The target is a (S)-ureidoglycine aminohydrolase cupin domain-containing protein from Gammaproteobacteria. Its site combines an exposed strand, nonpolar side chains and charged loops.

Target sequence: MSQPKIDDIVILGTSEAEIFNVKKGPDRLISGDPDITNSVYFRSQDKRFTSGIWESTPGKFLCIYEEDEFYYMLSGKVIITDNLGNSKTFVPGDSIVVPAGFTGQWEVLEPTKKFFAHYMPA

Starting minibinder, 68 residues: MAELLDRPPQDIVTTKRDGKLYTQEAKVDRRGRRYVRVIFPDGSSKVEYYDARYSEHYQYYLLERLIQ

The predicted pose of the binder on its target:
């Protein structure tokens, strides 16, 4: 692989992305019918690092984290609840890392958009 | 009992490559092992089990492997 140059720098939101549309199945969906879009702007060659933009319309669903995930909230409002029932609310401007092993639920209160990056451990 | 592929999917993920629609169903078998079913544009499908250490986003990597 050749050394990356200036034009290989990926700009989230501007560069080309692969679009993945996601619907939560009945075992994960709690309420609503959210439309989720993952716009993947970059994946490392070994596929262990991925970065892009995540969007969702309102809804509530279960989440299971098996990797550390970084988020930057661009718009919207969400509540994240852990498996003990304790919650925090996140809003635009929040920078968040959800550590691997977290299990709980997301509630998307209004149309939400965030930058994301995650790393799959070896 | 029911086949492990009969369970409803946890996530349904769609994407297009070269104008062709691919669908991935994230599922769990009766033993709790996670797998993905990739449904190709012609309606055929393939199943791949993946390591629990990978994120739910591992489905994007599996698609690249399965459409080669």
């Amino acid at each position: 692989m050749s050394q990356p140059k200036i034009d290989d720098i990926v700009i989230l939101g501007t560069s080309e992305a692969e679009i993945f549309n996601v619907k939560k199945g009945p075992d994960r969906l709690i309420s609503g019918d959210p439309d989720i879009t993952n716009s993947v702007y970059f994946r490392s060659q070994d596929k262990r690092f991925t970065s892009g933009i995540w969007e969702s319309t309102p809804g509530k669903f279960l989440c299971i984290y098996e990797e550390d995930e970084f988020y930057y909230m661009l718009s919207g409002k969400v509540i994240i609840t852990d498996n003990l029932g304790n919650s925090k609310t996140f809003v635009p401007g929040d920078s968040i890392v959800v550590p691997a092993g977290f299990t709980g639920q997301w509630e998307v209160l209004e149309p939400t958009k965030k930058f994301f990056a995650h790393y799959m451990p070896a | 009992m029911a086949e492990l592929l009969d369970r409803p999917p946890q996530d349904i993920v769609t994407t297009k490559r070269d104008g062709k629609l691919y669908t991935q169903e994230a599922k769990v078998d009766r033993r709790g092992r996670r797998y993905v079913r990739v449904i190709f544009p012609d309606g055929s499908s393939k199943v791949e089990y993946y390591d629990a250490r990978y994120s739910e986003h591992y489905q994007y990597y599996l698609l690249e492997r399965l459409i080669q």

All structures and binding outcomes here are computational estimates, and none has been measured. Each design is compared with its parent sequence, the best so far. Target residues are labelled as such; all others belong to the binder.

## Design 1

What do S55D and E56R do?

Prediction: Binding is about the same. Loop residue 55 trades a hydrogen bond with target E67 for a like charge near target E66. In the helix, R56 now rests against target E67, perhaps compensating.

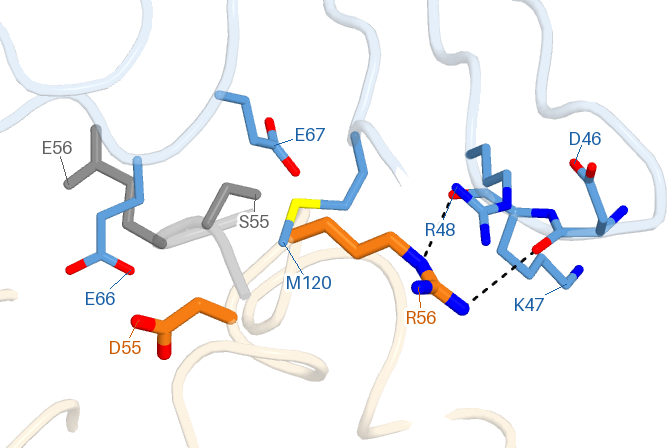
S55D and E56R near target E66 and E67, with the old binder overlaid on the new pose: old side chains gray, new orange, target blue. Only one of the repeated predictions is pictured each time, with dashes for its possible hydrogen bonds; the discussion ignores those that don't recur across predictions.

## Design 2

How do P9N and H57L fare?

Prediction: Binding hardly changes. Loop residue N9 gains a backbone hydrogen bond to target D27. In the helix, L57 keeps target H118 contact and adds target T50, suggesting leucine can fill histidine's space.

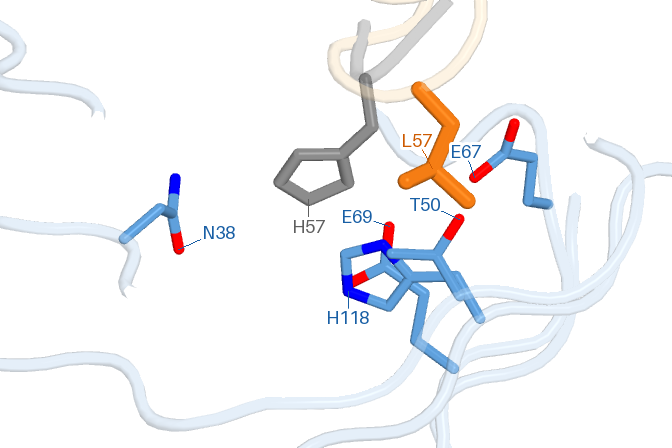
H57L near target T50 and H118.

## Design 3

What follows from Q10E, R17Q and Y54E?

Prediction: Binding stays similar. On the first strand, E10 gains a salt bridge to target R28 while Q17 loses one to target E18, possibly an even trade. Loop residue 54 still contacts target M120.

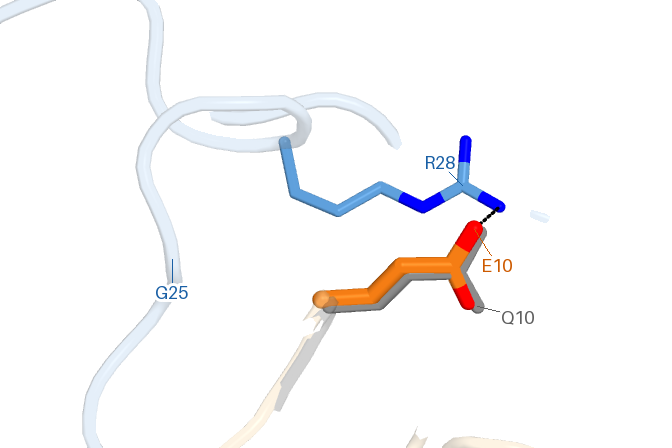
Q10E beside target G25 and R28.

## Design 4

What about K16N, S55I and Y58D?

Prediction: Binding is essentially unchanged. I55 loses the hydrogen bond to target E67, and helix residue 58 exchanges packing against target M120 for a salt bridge with target R43. Position 16 makes no lasting contact either way.

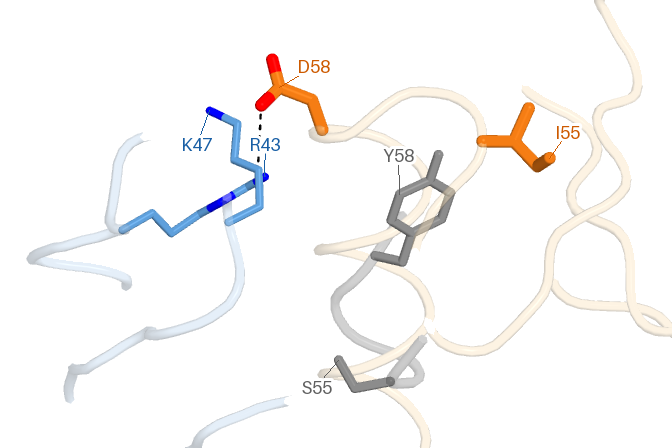
Y58D and S55I with target R43 and K47, the old binder overlaid on the new pose.

## Design 5

How does binding respond to Q10Y and R37Y?

Prediction: Binding is stronger, and this becomes the parent sequence. Y10 keeps the backbone bond to target G25, and its ring may offer target R28 a broader surface. Strand residue 37 has no steady target contact before or after. Elsewhere, E56 gains a salt bridge to target R28 and H57 a hydrogen bond to target E67. Neither substitution can be credited alone.

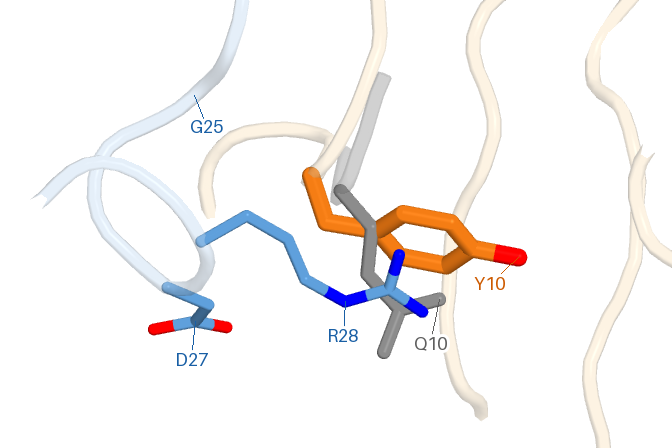
Q10Y beside target G25, D27 and R28.

## Design 6

What do Y10I, Y54D and E64K do?

Prediction: Binding weakens. I10 still meets target R28, but without a ring, and E56 loses its bridge to that arginine. D54 leaves target M120 for a backbone hydrogen bond with target E66, while helix residue 64 switches its salt bridge from target K47 to target E18.

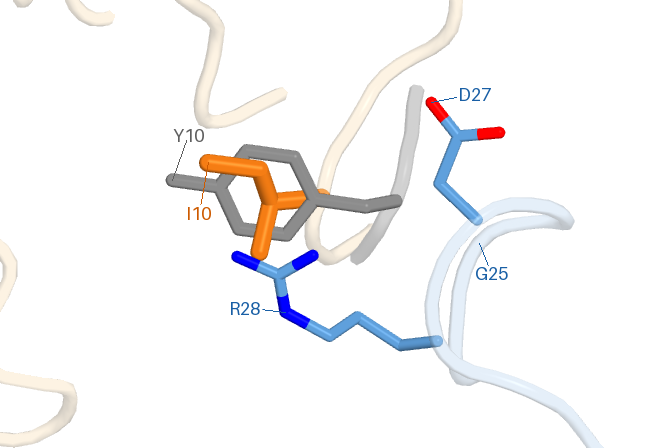
Y10I beside target G25 and R28.

## Design 7

How do R7I, P9K and E56N fare?

Prediction: Binding is much weaker. Neutral replacements remove the salt bridges from loop residue R7 to target D27 and from E56 to target R28, a plausible cause. K9 only grazes the target.

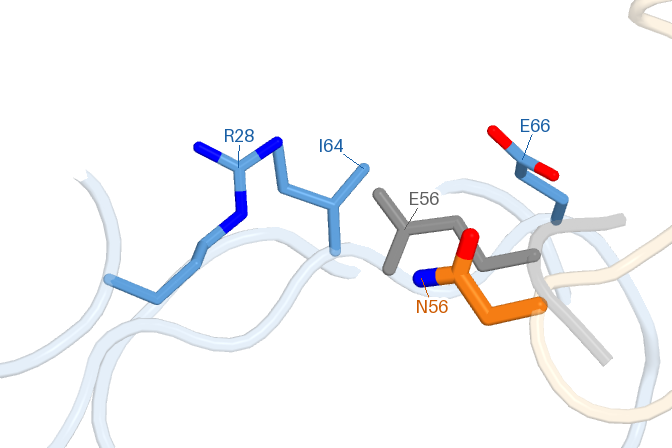
E56N near target R28 and E66.

## Design 8

What happens with P9H, D11W and Y61E?

Prediction: Binding is far weaker, with no reliable placement of the binder. In the parent sequence, P9 skims the target, strand residue D11 pairs with target K24, and helix residue Y61 lies against target R43 and K47. What replaces those contacts is uncertain.

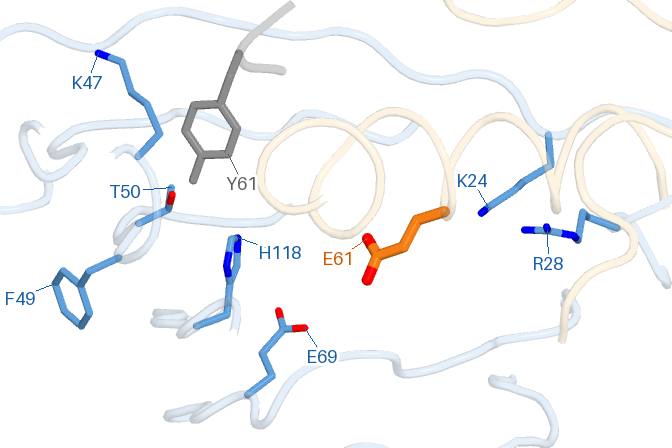
Y61E overlaid on the earlier pose, near target K47 and T50.

## Design 9

What if Y61E accompanies A52P?

Prediction: Binding holds about level. E61 gives up the tyrosine's contacts, and loop position 52 still has no steady partner. This tolerance points toward P9H or D11W as the trouble in design 8.

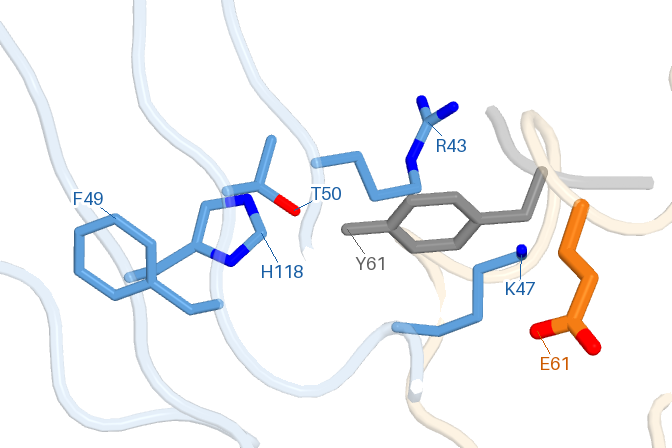
Y61E with target R43, K47 and T50.

## Design 10

What follows from D11V and Y61R?

Prediction: Binding weakens sharply, and the complex cannot be modelled with confidence. Valine cannot keep the salt bridge to target K24, and R61 might be repelled by target R43 and K47.

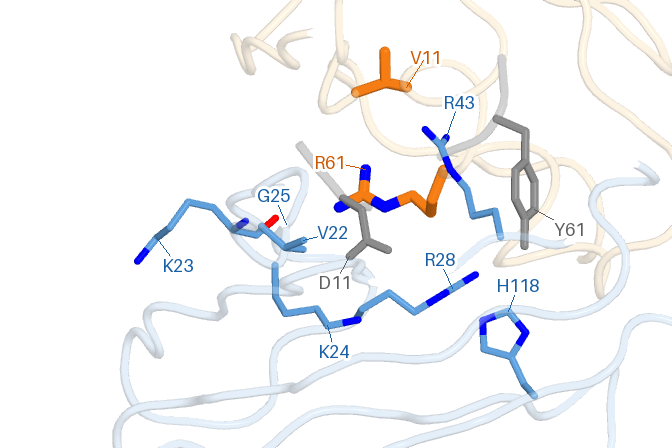
D11V and Y61R overlaid on the earlier pose, with target K24 and R43.

## Design 11

What about Y10W, T14L and E56S?

Prediction: Binding is weaker. W10 preserves the contacts with target G25 and R28, and strand residue L14 the backbone bond to target N21. Short, neutral S56 loses the bridge to target R28, which may contribute.

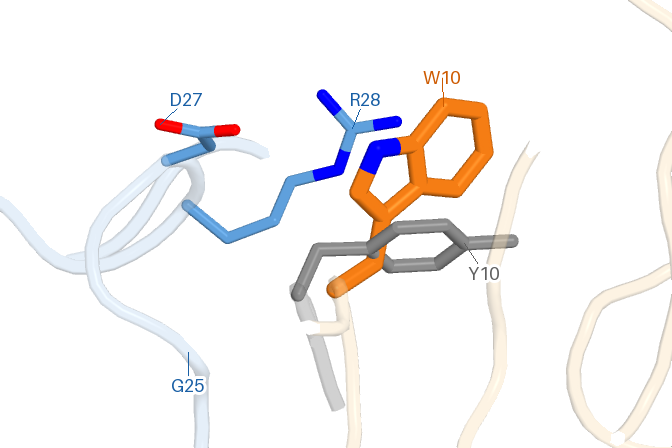
Y10W beside target G25 and R28.

## Design 12

What do V13L, Y54D and E64K do?

Prediction: Binding strengthens, and all three enter the parent sequence. Strand residue L13 lies against target F20 and V22, as valine does, perhaps filling that nonpolar patch better. D54 leaves target M120 to bond with target E66, K64 pairs with target E18, and R53 settles against target E66 and M120. Design 6 shares Y54D and E64K, so the difference likely lies in gaining L13, keeping Y10, or both.

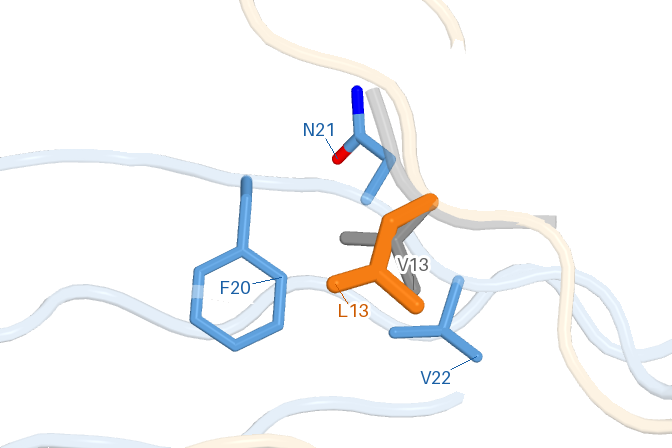
V13L beside target F20 and V22.

## Design 13

How do Y10I, D11E and V47I fare?

Prediction: Weaker binding results. E11 keeps the bridge to target K24 but loses target V22 contact, and I10 again offers target R28 no ring. Strand position 47 remains without a steady target partner.

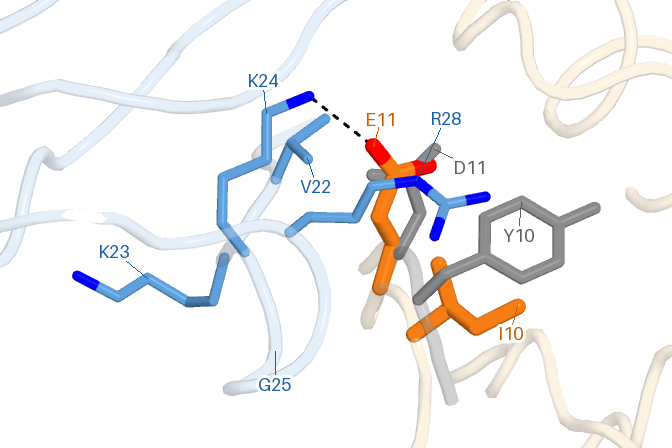
Y10I and D11E with target V22, K24 and R28.

## Design 14

What happens with T14V, A52I and R53L?

Prediction: Binding is much weaker, and no dependable arrangement emerges. Leucine may be unable to replace loop residue R53 against target E66, M120 and P121. Effects at T14, backbone-bonded to target N21, or peripheral A52 cannot be excluded.

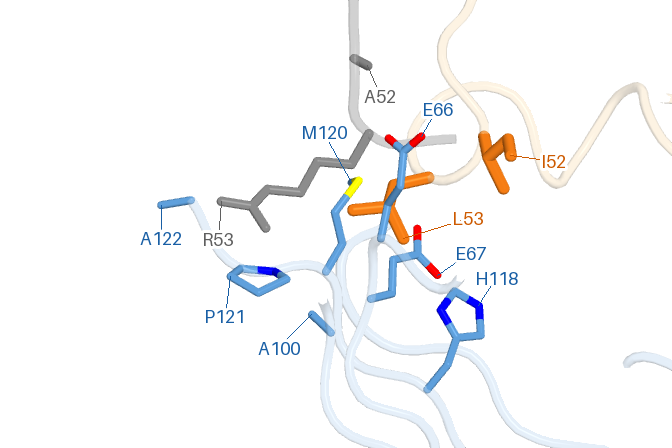
R53L and A52I overlaid on the earlier pose, near target E66, M120 and P121.

## Design 15

How does binding respond to D11N and Y58L?

Prediction: It becomes far weaker. N11 reduces the salt bridge with target K24 to a hydrogen bond, and the smaller L58 scarcely reaches target M120. Since design 4 tolerates losing Y58, the missing charge is the likelier cause, though the parent sequences differ.

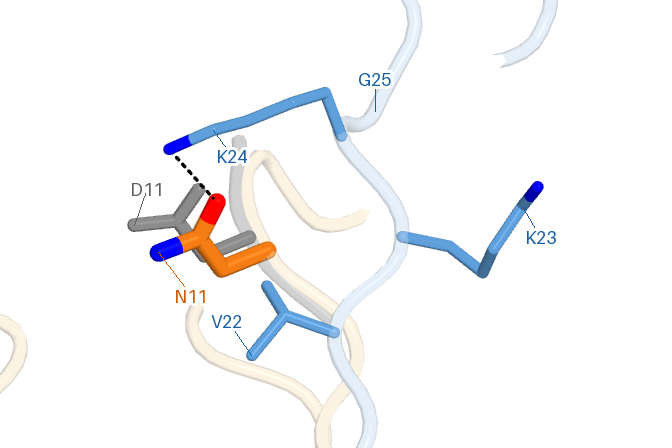
D11N beside target V22 and K24.

## Design 16

What follows from I12T, L13V and D54F?

Prediction: Binding weakens. Strand residue T12 keeps the backbone bond to target K23, while V13 offers target F20 and V22 less bulk. F54 loses the bond to target E66, and R53 loses its hold on target E66 and M120, so both strand and loop may contribute.

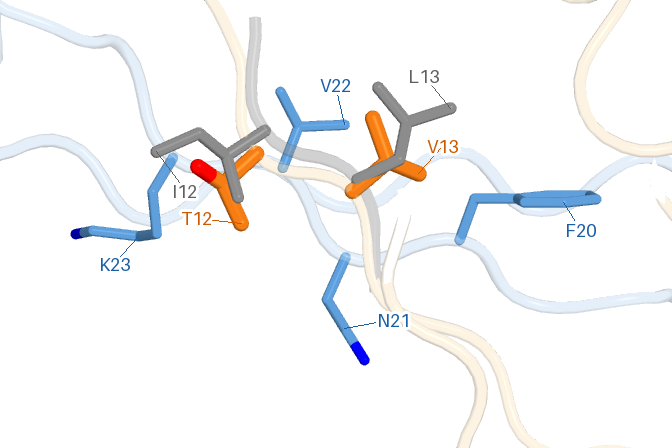
L13V and I12T with target F20, V22 and K23.

## Design 17

What about I12T, T15R and A52Y?

Prediction: Binding is greatly weakened. Strand residue 15 trades its hydrogen bond to the target I19 backbone for a salt bridge with target E18. Contacts at 12 and 52 persist, but the binder shifts and L13 leaves target F20, apparently outweighing the new bridge.

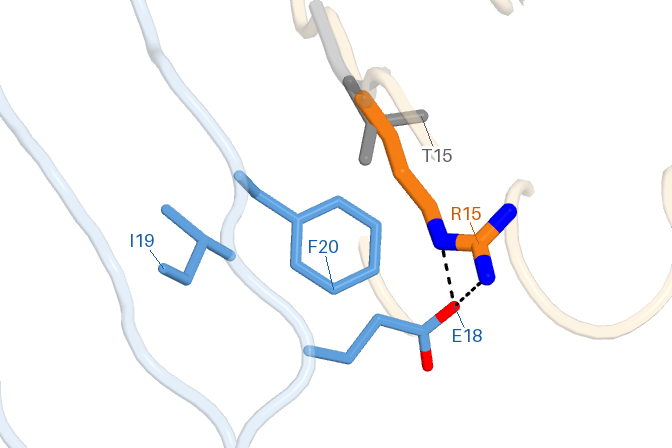
T15R beside target E18, I19 and F20.

## Design 18

How do Y10E, R34M and K64Q fare?

Prediction: Binding is far weaker, and the binder's position is uncertain. Neutral side chains cannot keep the salt bridges from strand residue R34 to target E66 or from K64 to target E18. The ring beside target R28 also disappears.

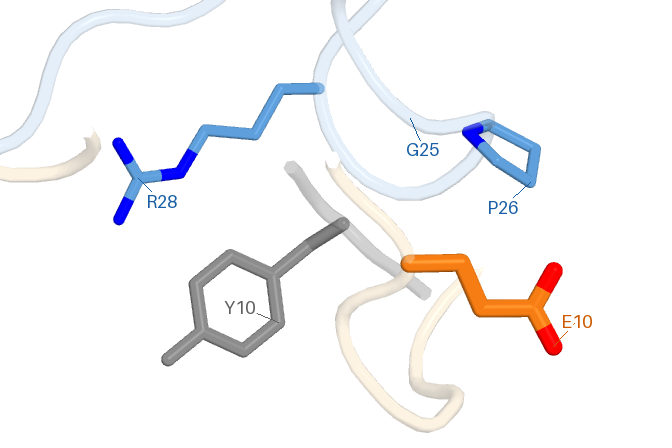
Y10E with target G25, P26 and R28.

## Design 19

What do Y10E and D11R do?

Prediction: Much weaker binding follows. E10 gains a salt bridge to target R28, but R11 replaces aspartate's attraction to target K24 with a positive charge near both residues. Repulsion plausibly dominates.

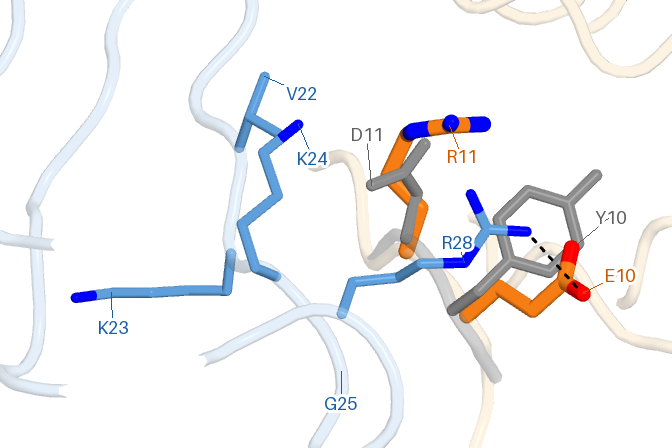
D11R and Y10E near target K24 and R28.

## What the target favors

Design 12 is the overall best, carrying Q10Y, V13L, R37Y, Y54D and E64K. Its predicted binding is far stronger than the start's, with a confidently modelled interface.

Final sequence: MAELLDRPPYDILTTKRDGKLYTQEAKVDRRGRRYVYVIFPDGSSKVEYYDARDSEHYQYYLLKRLIQ

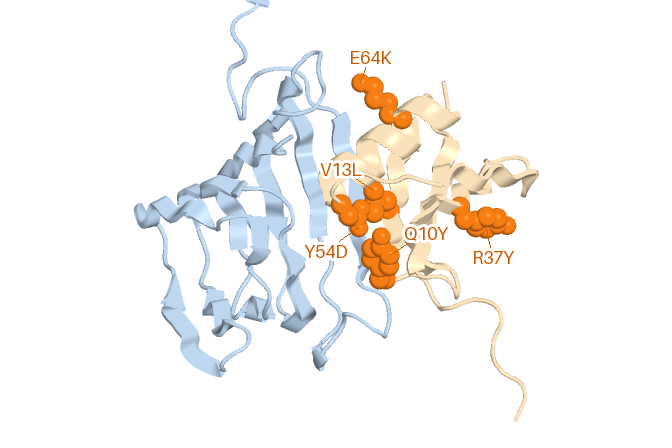
The final complex, target pale blue and binder pale orange, with side chains that differ from the start as orange spheres.

The predictions favor a strand whose positions 10, 12 and 14 make backbone bonds to target G25, K23 and N21. Along it, they favor tyrosine at 10 against target R28, aspartate at 11 for target K24, nonpolar leucine at 13 over target F20 and V22, and small, polar threonine at 15.

Beyond the strand, the favored design places R34, R53 and D54 around target E66, acidic E56 by target K24, H57 against target H118, Y58 against target M120, and Y60 and basic K64 by target E18. Positions 57 and 61 appear to tolerate some change.

Because substitutions come in groups, these preferences are inferences. The most consistent is to keep D11, as every design replacing it has weaker predicted binding. The predictions also discourage a bulky residue at 15 and stripping charges from 34, 53 or 64, and a new salt bridge does not by itself signal improvement.